# Design review: an antibody Fv against a Cupriavidus lysozyme inhibitor domain

The target was a C-type lysozyme inhibitor domain-containing protein from Cupriavidus, possibly represented by a single domain. Its site combined several strands with their neighboring loops.

Target sequence: MPRHLILSRTRIVALLAFVCASATAQAARAPGIDGVRFPEVRTMRYQCDGGKTLTVRYFNSQDNQAAVFRIDGKPVLAVSTVAASGARYVGGRYEWWTKGESGTLRDLMQAENAAPVLADCKAGS

Starting Fv: VH: EVQLVESGAEVKKPGSSVKVSCKASGDTFSKYAISWVRQAPGQGLEWMGGIFSKVGARNYAQKFQGRVTITADESTSTAYMELSSLRSEDTAVYYCARDIGDDDSDSDDDDSKQVWGQGTTVTVSS VL: QSALTQPASVSGSLGQSVTISCTGSSSDIGRKSEVSWYQQHPGKAPNLMIYDTNRASGVSNRFSGSKSGNTASLTISGLQAEDEADYYCSSQGRNYGSVFGGGTKLTVL

In silico complex, binder last:
């Protein structure tokens, strides 16, 4: 006699999550960080030197700000850090710093005089 | 031709709050970060924090974390700085400043002018 | 205490040159930090003179900025009476947002 399908309860919850994950709204609700929510989202598209592009999504609340962008197809979560000029975000080895209409993406593991990963990124309209 | 106009001088009691406004004229407000800098009588400049409305970012100096709130109203092109739990050492002139955008030297939108408000005197006394 | 150290005062005679130093840690003054210089006359808001090593729009070529190691320098050549003011350095270091030096009073003799 089966022991009342203990695996089925775990699989049912996981299946509901995975089936509903085909809906992008389900995936958008999954990333909560312990009560930190971002009620405002802004998307900016940048044209950078060398014909490169970057899309940055800015996630904002009164007390917390973050940015998400992709490098070689991989998402990077960068959190806001102190900056007197523009907005500066750090995540993993990357720094995204935007001022006025432009931004620069740097790899913080490179030498200080290394060229940026993306330079002179201008926001589209 | 861009100007920043701050609200008028204020006299406050210890323990109260002050909210200083900074209205930008002539330019797209959200395009540039607005910083708040204060100067006590006979003292140097002290950065308090800033806001970059274009991306929704806010930053505060550690000294003021928990006491300062910086907000903006894009529809009126106005930034606000509120300082709570005032003490006598908060007596100062409070400046707002619009920072320059990028350092691209040859662009027409590379207007490297940093614009300062006229300053708001806040006096905290009994 | 300020993370950027400036001398409290410097002086120079009309027509001479002076240099005002601004010293910090490598994270405050290093390669990736922009160092700016501000001039402030009494009763007025500060005025941006130098950002990184560039002169701000409308600033005389008598003013120049340089950076070497953990020290930024503002040099004023051909001193004129109107150069008498307070001067502040500021940087956006990796570990701090904007931070100001303590300021330097320039006296023109």
């Amino acid at each position: 006699m089966p022991r009342h399908l203990i695996l089925s309860r775990t699989r049912i919850v996981a299946l509901l999550a995975f089936v509903c994950a085909s809906a992008t709204a389900q995936a958008a609700r999954a990333p909560g960080i312990d009560g930190v929510r971002f009620p405002e989202v802004r998307t900016m598209r940048y044209q950078c030197d060398g014909g490169k592009t970057l899309t940055v999504r800015y996630f904002n609340s009164q007390d917390n700000q973050a940015a998400v962008f992709r490098i070689d197809g991989k998402p990077v979560l960068a959190v806001s850090t102190v900056a007197a000029s523009g907005a500066r975000y750090v995540g993993g080895r990357y720094e995204w710093w935007t001022k006025g209409e432009s931004g620069t993406l740097r790899d913080l593991m490179q030498a200080e005089n290394a060229a940026p990963v993306l330079a002179d990124c201008k926001a589209g309209s | 031709e861009v100007q920043l106009v701050e609200s008028g001088a204020e006299v406050k009691k210890p323990g109260s709050s002050v909210k200083v406004s900074c209205k930008a004229s002539g330019d797209t407000f959200s395009k540039y970060a607005i910083s708040w800098v204060r100067q006590a009588p006979g003292q140097g400049l002290e950065w308090m924090g800033g806001i970059f409305s274009k991306v929704g970012a806010r930053n505060y100096a550690q000294k003021f974390q928990g006491r300062v709130t910086i907000t903006a109203d894009e529809s009126t092109s106005t930034a606000y700085m509120e300082l709570s739990s005032l003490r006598s050492e908060d007596t100062a002139v409070y400046y707002c400043a619009r920072d320059i955008g990028d350092d691209d030297s040859d662009s027409d939108d590379d207007d490297s002018k940093q614009v300062w408000g006229q300053g708001t005197t806040v006096t905290v006394s009994s | 205490q300020s993370a950027l150290t400036q001398p409290a005062s410097v002086s120079g005679s009309l027509g001479q040159s002076v240099t005002i130093s601004c010293t910090g840690s490598s994270s405050d003054i290093g390669r990736k930090s922009e160092v700016s210089w501000y001039q402030q006359h009494p009763g007025k808001a500060p005025n941006l003179m130098i950002y990184d090593t560039n002169r701000a729009s409308g600033v005389s070529n008598r003013f120049s900025g340089s950076k070497s190691g953990n020290t930024a320098s503002l040099t004023i050549s051909g001193l004129q009476a109107e150069d008498e003011a307070d001067y502040y350095c500021s940087s956006q270091g990796r570990n701090y947002g904007s931070v100001f030096g303590g300021g330097t009073k320039l006296t023109v003799l």

Numbering is sequential along each chain rather than following an antibody scheme. Initially, heavy-chain CDR-H2 lay against target R42, M44, Y58, A87 and T98, while both antibody chains met the target's V82–G86 loop. All structures, and every gain, loss or tie described here, came from computation rather than experiment.

## 1. Heavy-chain F52T

This mutant ranked lower than the starting design, which remained the running best. The CDR-H2 phenylalanine had rested against target G86, A87, T98, K99 and G100. Threonine offered only a hydrogen bond to the G86 backbone, apparently too little to replace the ring's broad coverage.

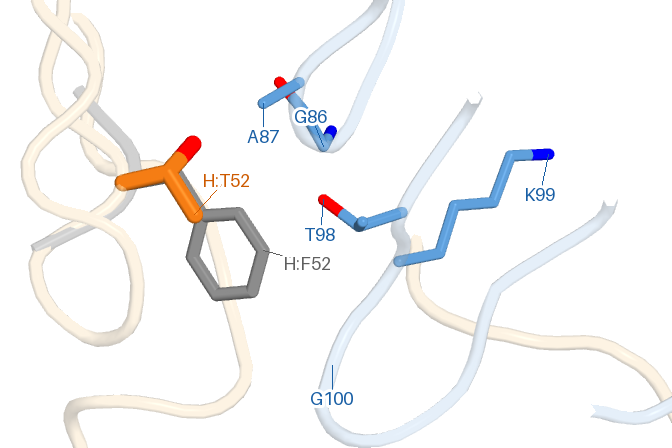
Heavy-chain F52T, with the old side chain gray, the new one orange, and target G86, A87 and T98–G100 blue. These views use one predicted model apiece and draw its polar contacts as dashes; the description keeps to bonds found in a majority of the models.

## 2. Heavy-chain A57N and light-chain K32Y

Together these swaps gave a predicted gain and were carried forward. Heavy-chain N57 kept alanine's contact with target A87 and added hydrogen bonds to S80 and Y89, whose hydroxyls suit an amide. In CDR-L1, tyrosine retained lysine's contact with target E112 but lost R106. The new bonds plausibly helped, although neither swap was tested alone.

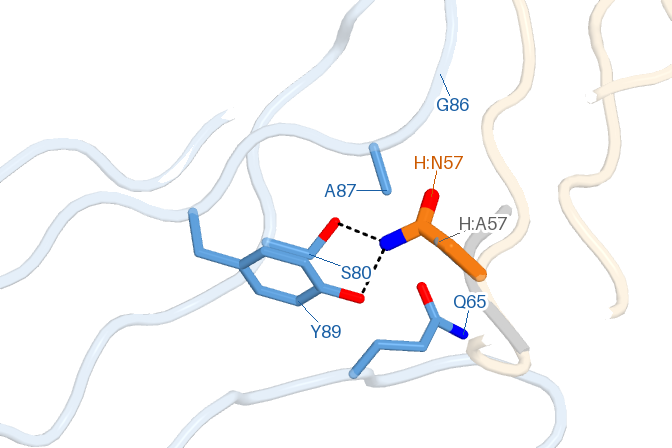
Heavy-chain A57N beside target S80, A87 and Y89.

## 3. Light-chain Q92E

Predicted binding improved, making this the running best. In CDR-L3, glutamine had only grazed target A84, S85 and W97. Glutamate settled against A83, A84 and W97 and hydrogen-bonded to the A84 and S85 backbones and the S85 side chain. Backbone NH groups and a hydroxyl are good partners for a carboxylate, which probably explains the gain.

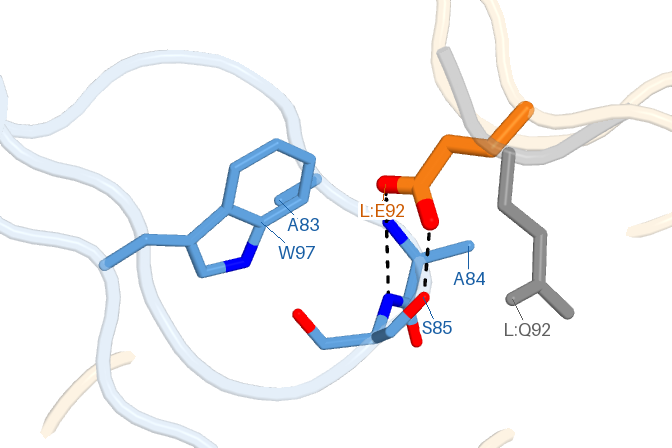
Light-chain Q92E with target A83, A84, S85 and W97.

## 4. Heavy-chain R58Q and D102G

The pair left predicted binding essentially unchanged and was not kept. In CDR-H2, glutamine replaced arginine's packing and hydrogen bond at target Q62 with a bond to that residue's backbone, while heavy-chain Y60 lost its own bond to Q62. In CDR-H3, glycine gave up only a marginal contact with target K99.

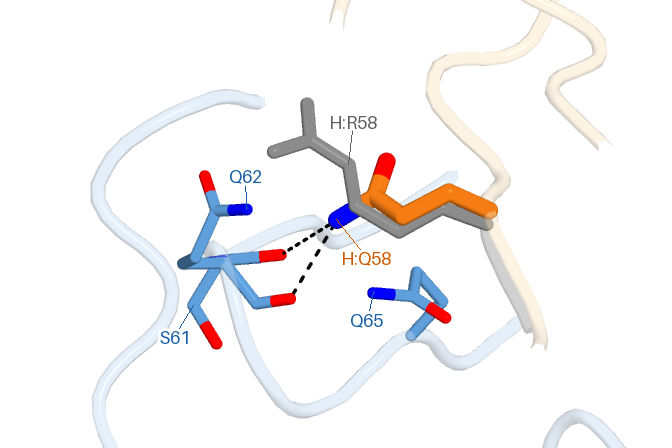
Heavy-chain R58Q near target S61, Q62 and Q65.

## 5. Heavy-chain V55M and G56H, light-chain G97L

This mutant ranked far lower and was dropped. Heavy-chain V55 had leaned on target Y58, with its backbone bonded to N60. Heavy-chain G56 had skirted target E40, R42, N60 and Q65, and light-chain G97 had brushed V82 and A84. Three larger residues may have crowded the interface, but the mutant could not be placed reliably, so its contacts were unknown.

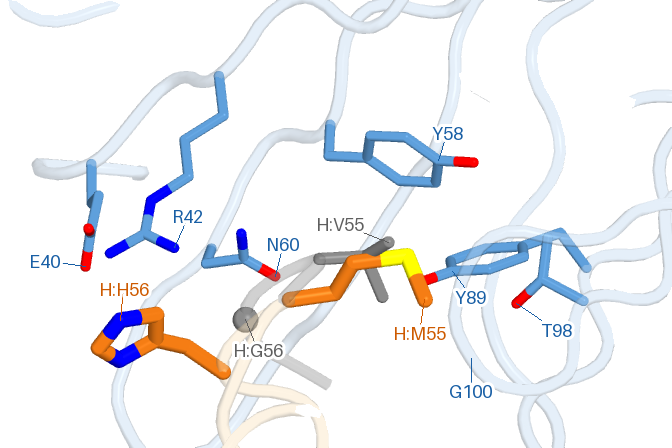
Heavy-chain V55M and G56H among target E40, R42, Y58 and N60.

## 6. Light-chain Y32H

Histidine ranked about level with the running best, so tyrosine stayed. Both rings lay against target E112, and histidine added a hydrogen bond to its backbone. That bond brought no evident benefit, perhaps because it merely replaced one to water.

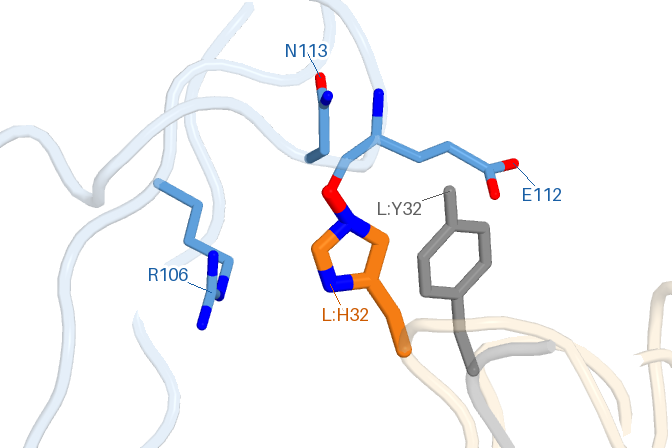
Light-chain Y32H alongside target R106, E112 and N113.

## 7. Heavy-chain D109S and light-chain G97P

There was no clear predicted gain or loss, and neither swap was retained. Heavy-chain position 109, in CDR-H3, made no lasting target contact with either residue. In CDR-L3, proline brushed target V82, where glycine had brushed both V82 and A84. Both positions appeared peripheral.

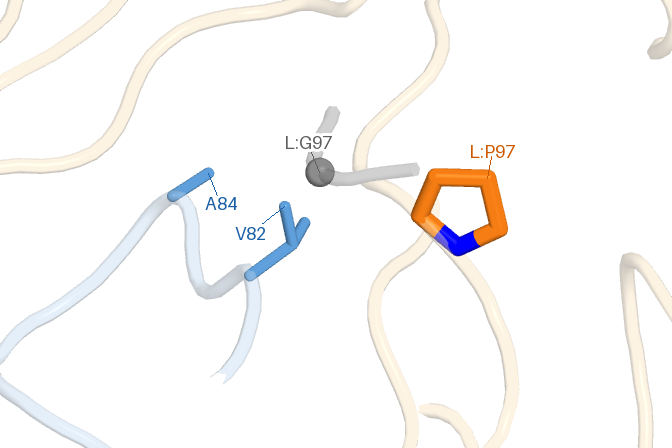
Light-chain G97P next to target V82 and A84.

## 8. Heavy-chain R58H

Predicted binding was about the same, and the running best stood. In place of arginine's contacts with target Q62, histidine bonded to the Q62 backbone and engaged Q65 through packing and its own backbone. Heavy-chain Y60 again lost its bond to Q62, so the changes may have balanced out.

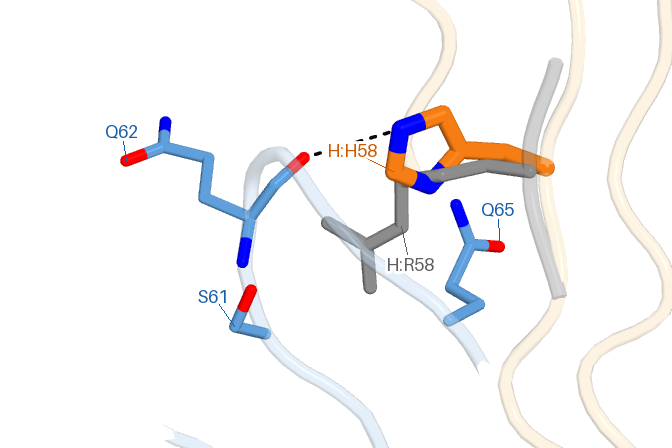
Heavy-chain R58H with target S61, Q62 and Q65.

## 9. Heavy-chain G56D, light-chain E34T and R94Y

A large predicted loss ruled out this combination. Heavy-chain D56 touched target N60 but brought a negative charge near E40, where glycine had carried none. Light-chain E34T removed a salt bridge to target K99. Light-chain R94Y kept the contacts with target R88 and relieved a like-charge pairing there, but sacrificed a salt bridge to E95. Any of the three could have contributed.

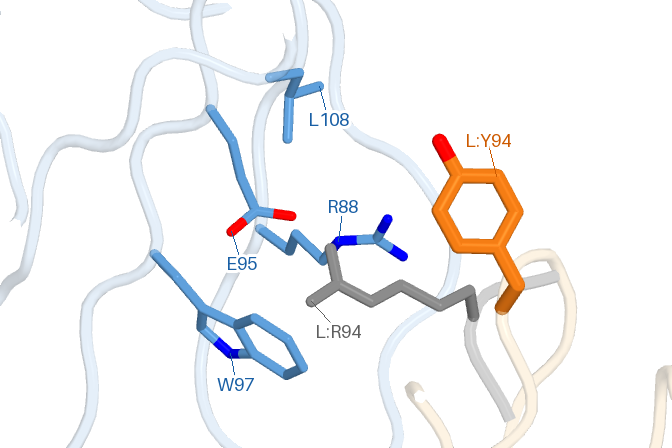
Light-chain R94Y among target R88, E95, W97 and L108.

## 10. Heavy-chain F52S

Serine reduced predicted binding and was discarded. It scarcely reached target G86 and A87 and lost the ring's contacts with T98–G100. Heavy-chain K31 also lost its salt bridge to target E101, and heavy-chain Y32 its contact with G100. As with threonine, a small polar residue seemed unable to cover this surface.

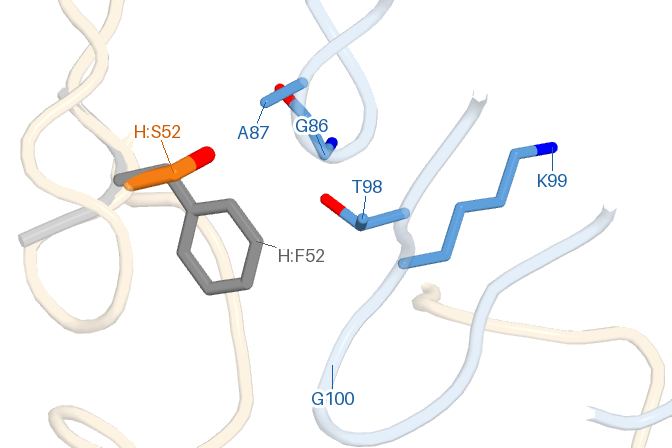
Heavy-chain F52S opposite target G86, A87 and T98–G100.

## 11. Heavy-chain V55M

On its own, this swap ranked far lower and was rejected. Methionine preserved valine's contacts with target Y58 and N60 and even reached M44, so the contacts did not explain the loss. A long, flexible side chain may have fitted less comfortably than compact valine. This swap could have been enough to account for mutant 5.

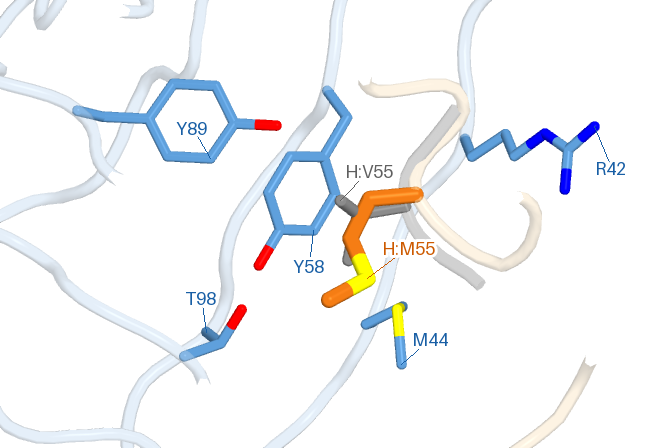
Heavy-chain V55M near target M44 and Y58, with the old binder laid onto the new pose.

## 12. Heavy-chain D102T

The ranking hardly moved, and aspartate was retained. It had only glanced off target K99, and threonine made no persistent contact. Together with mutant 4, this suggested that little depended on this CDR-H3 side chain.

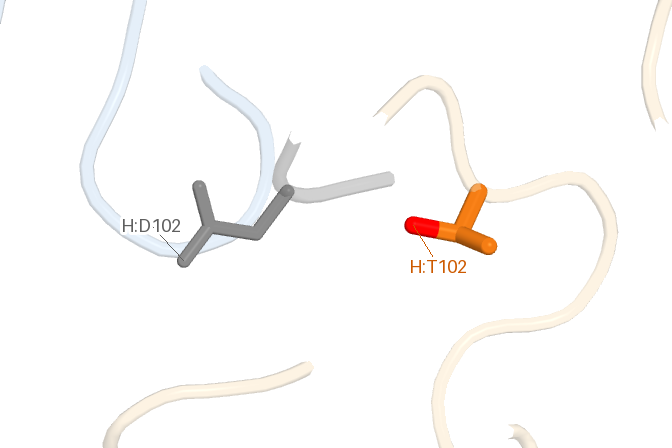
Heavy-chain D102T, with the old binder laid onto the new pose and no target residue close enough to draw.

## 13. Heavy-chain N57D and S105W

Predicted binding was sharply reduced, and both swaps were dropped. Heavy-chain N57 had bonded to target S80 and Y89, whereas S105 in CDR-H3 had no stable partner. No dependable binding geometry emerged for the mutant. Burying a charge at position 57 may have been costly, but an effect of the bulky tryptophan could not be excluded.

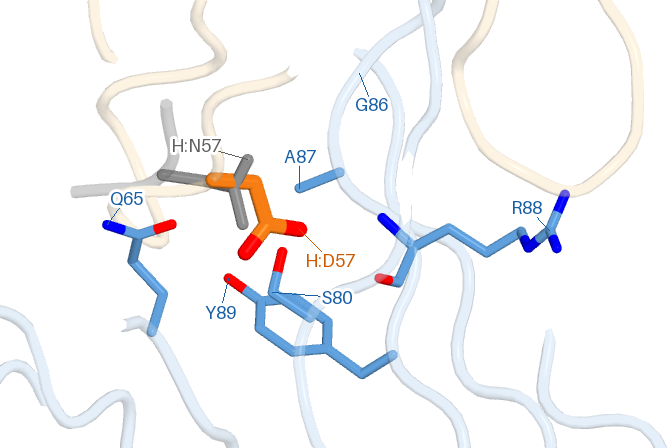
Heavy-chain N57D near target S80, A87 and Y89, with the mutant laid onto the earlier design's pose.

## 14. Heavy-chain R58Q, light-chain N95M and S98I

This mutant ranked higher and became the running best. Heavy-chain Q58 traded arginine's Q62 contacts for bonds to the target S61 and Q62 backbones. In CDR-L3, I98 pressed against target A84, which serine had only skimmed, while M95 kept a faint contact with V82 and lost one with R88. Since R58Q had appeared in a neutral mutant, isoleucine's nonpolar packing was an attractive explanation, though no swap was isolated.

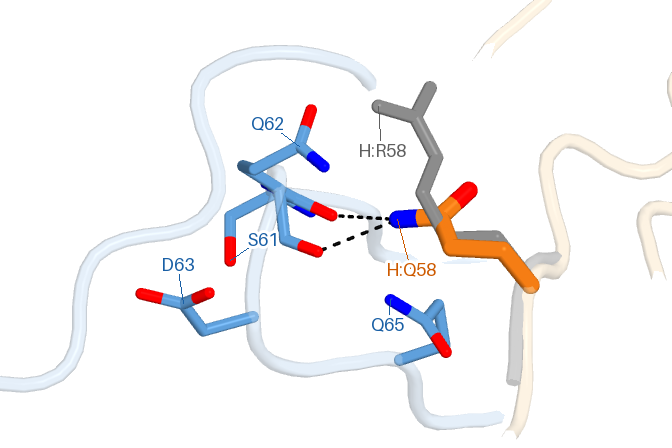
Heavy-chain R58Q beside target S61, Q62, D63 and Q65.

## 15. Heavy-chain V55W

Tryptophan brought a large predicted loss and was not adopted. It contacted target R42 and M44 as well as Y58, but the backbone bond to N60 disappeared. Heavy-chain W47 also parted from target V82 and A83, and heavy-chain F52 from T98, suggesting that the large ring displaced other parts of the interface.

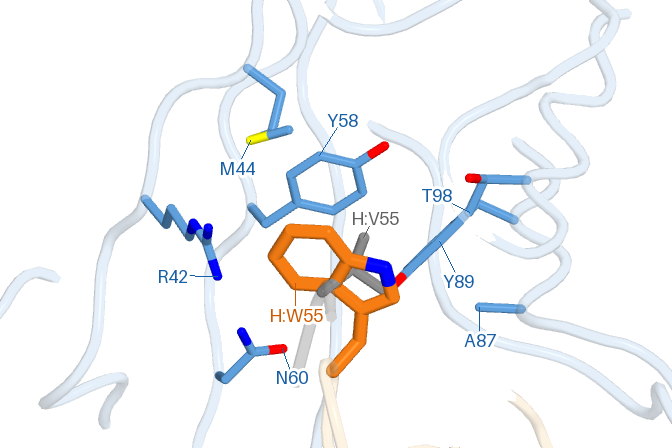
Heavy-chain V55W among target R42, M44, Y58 and N60.

## 16. Heavy-chain V55L

Leucine ranked lower, leaving valine in place. It maintained the target Y58 and N60 contacts and added T98, but heavy-chain F52 lost G100 and heavy-chain Q58 lost its bond to S61. Even modest extra bulk seemed unwelcome, though it cost less than methionine or tryptophan.

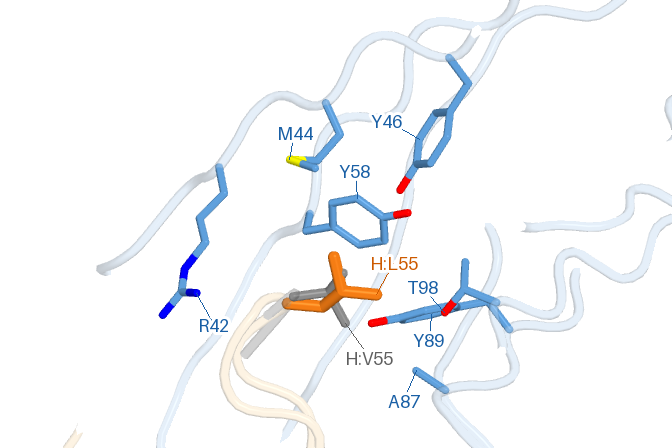
Heavy-chain V55L with target M44, Y58, Y89 and T98.

## The overall best design

Mutant 14 was the overall best, ranking far higher than the start with a confidently predicted interface. It carried heavy-chain A57N and R58Q and light-chain K32Y, Q92E, N95M and S98I.

Final Fv: VH: EVQLVESGAEVKKPGSSVKVSCKASGDTFSKYAISWVRQAPGQGLEWMGGIFSKVGNQNYAQKFQGRVTITADESTSTAYMELSSLRSEDTAVYYCARDIGDDDSDSDDDDSKQVWGQGTTVTVSS VL: QSALTQPASVSGSLGQSVTISCTGSSSDIGRYSEVSWYQQHPGKAPNLMIYDTNRASGVSNRFSGSKSGNTASLTISGLQAEDEADYYCSSEGRMYGIVFGGGTKLTVL

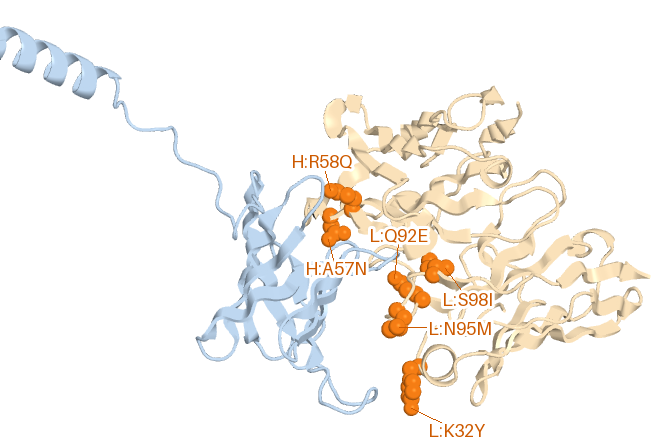
The final complex, with the target pale blue, the binder pale orange and side chains that differ from the start as orange spheres.

## What this target wants from a binder

The predictions favored a closely fitted heavy-chain CDR-H2: an aromatic F52 across target G86, A87, T98 and G100, a compact V55 against Y58, and a neutral amide at 57 facing S80 and Y89. In the light chain, they favored a carboxylate at 92 bonded to target A84 and S85, the only gain traced to a single swap. The best design also placed nonpolar light-chain I98 against target A84 and kept light-chain R94 paired with E95, though support for these, as for heavy-chain N57, came from combined swaps.

Heavy-chain positions 58, 102 and 109 tolerated the alternatives tried, and light-chain 32 accepted either ring. The predictions argued against small polar residues at heavy-chain 52 and larger replacements for valine at 55, even those that added contacts. Less certainly, they disfavored acidic residues at heavy-chain 56 or 57 and the joint removal of the light-chain salt bridges to target E95 and K99.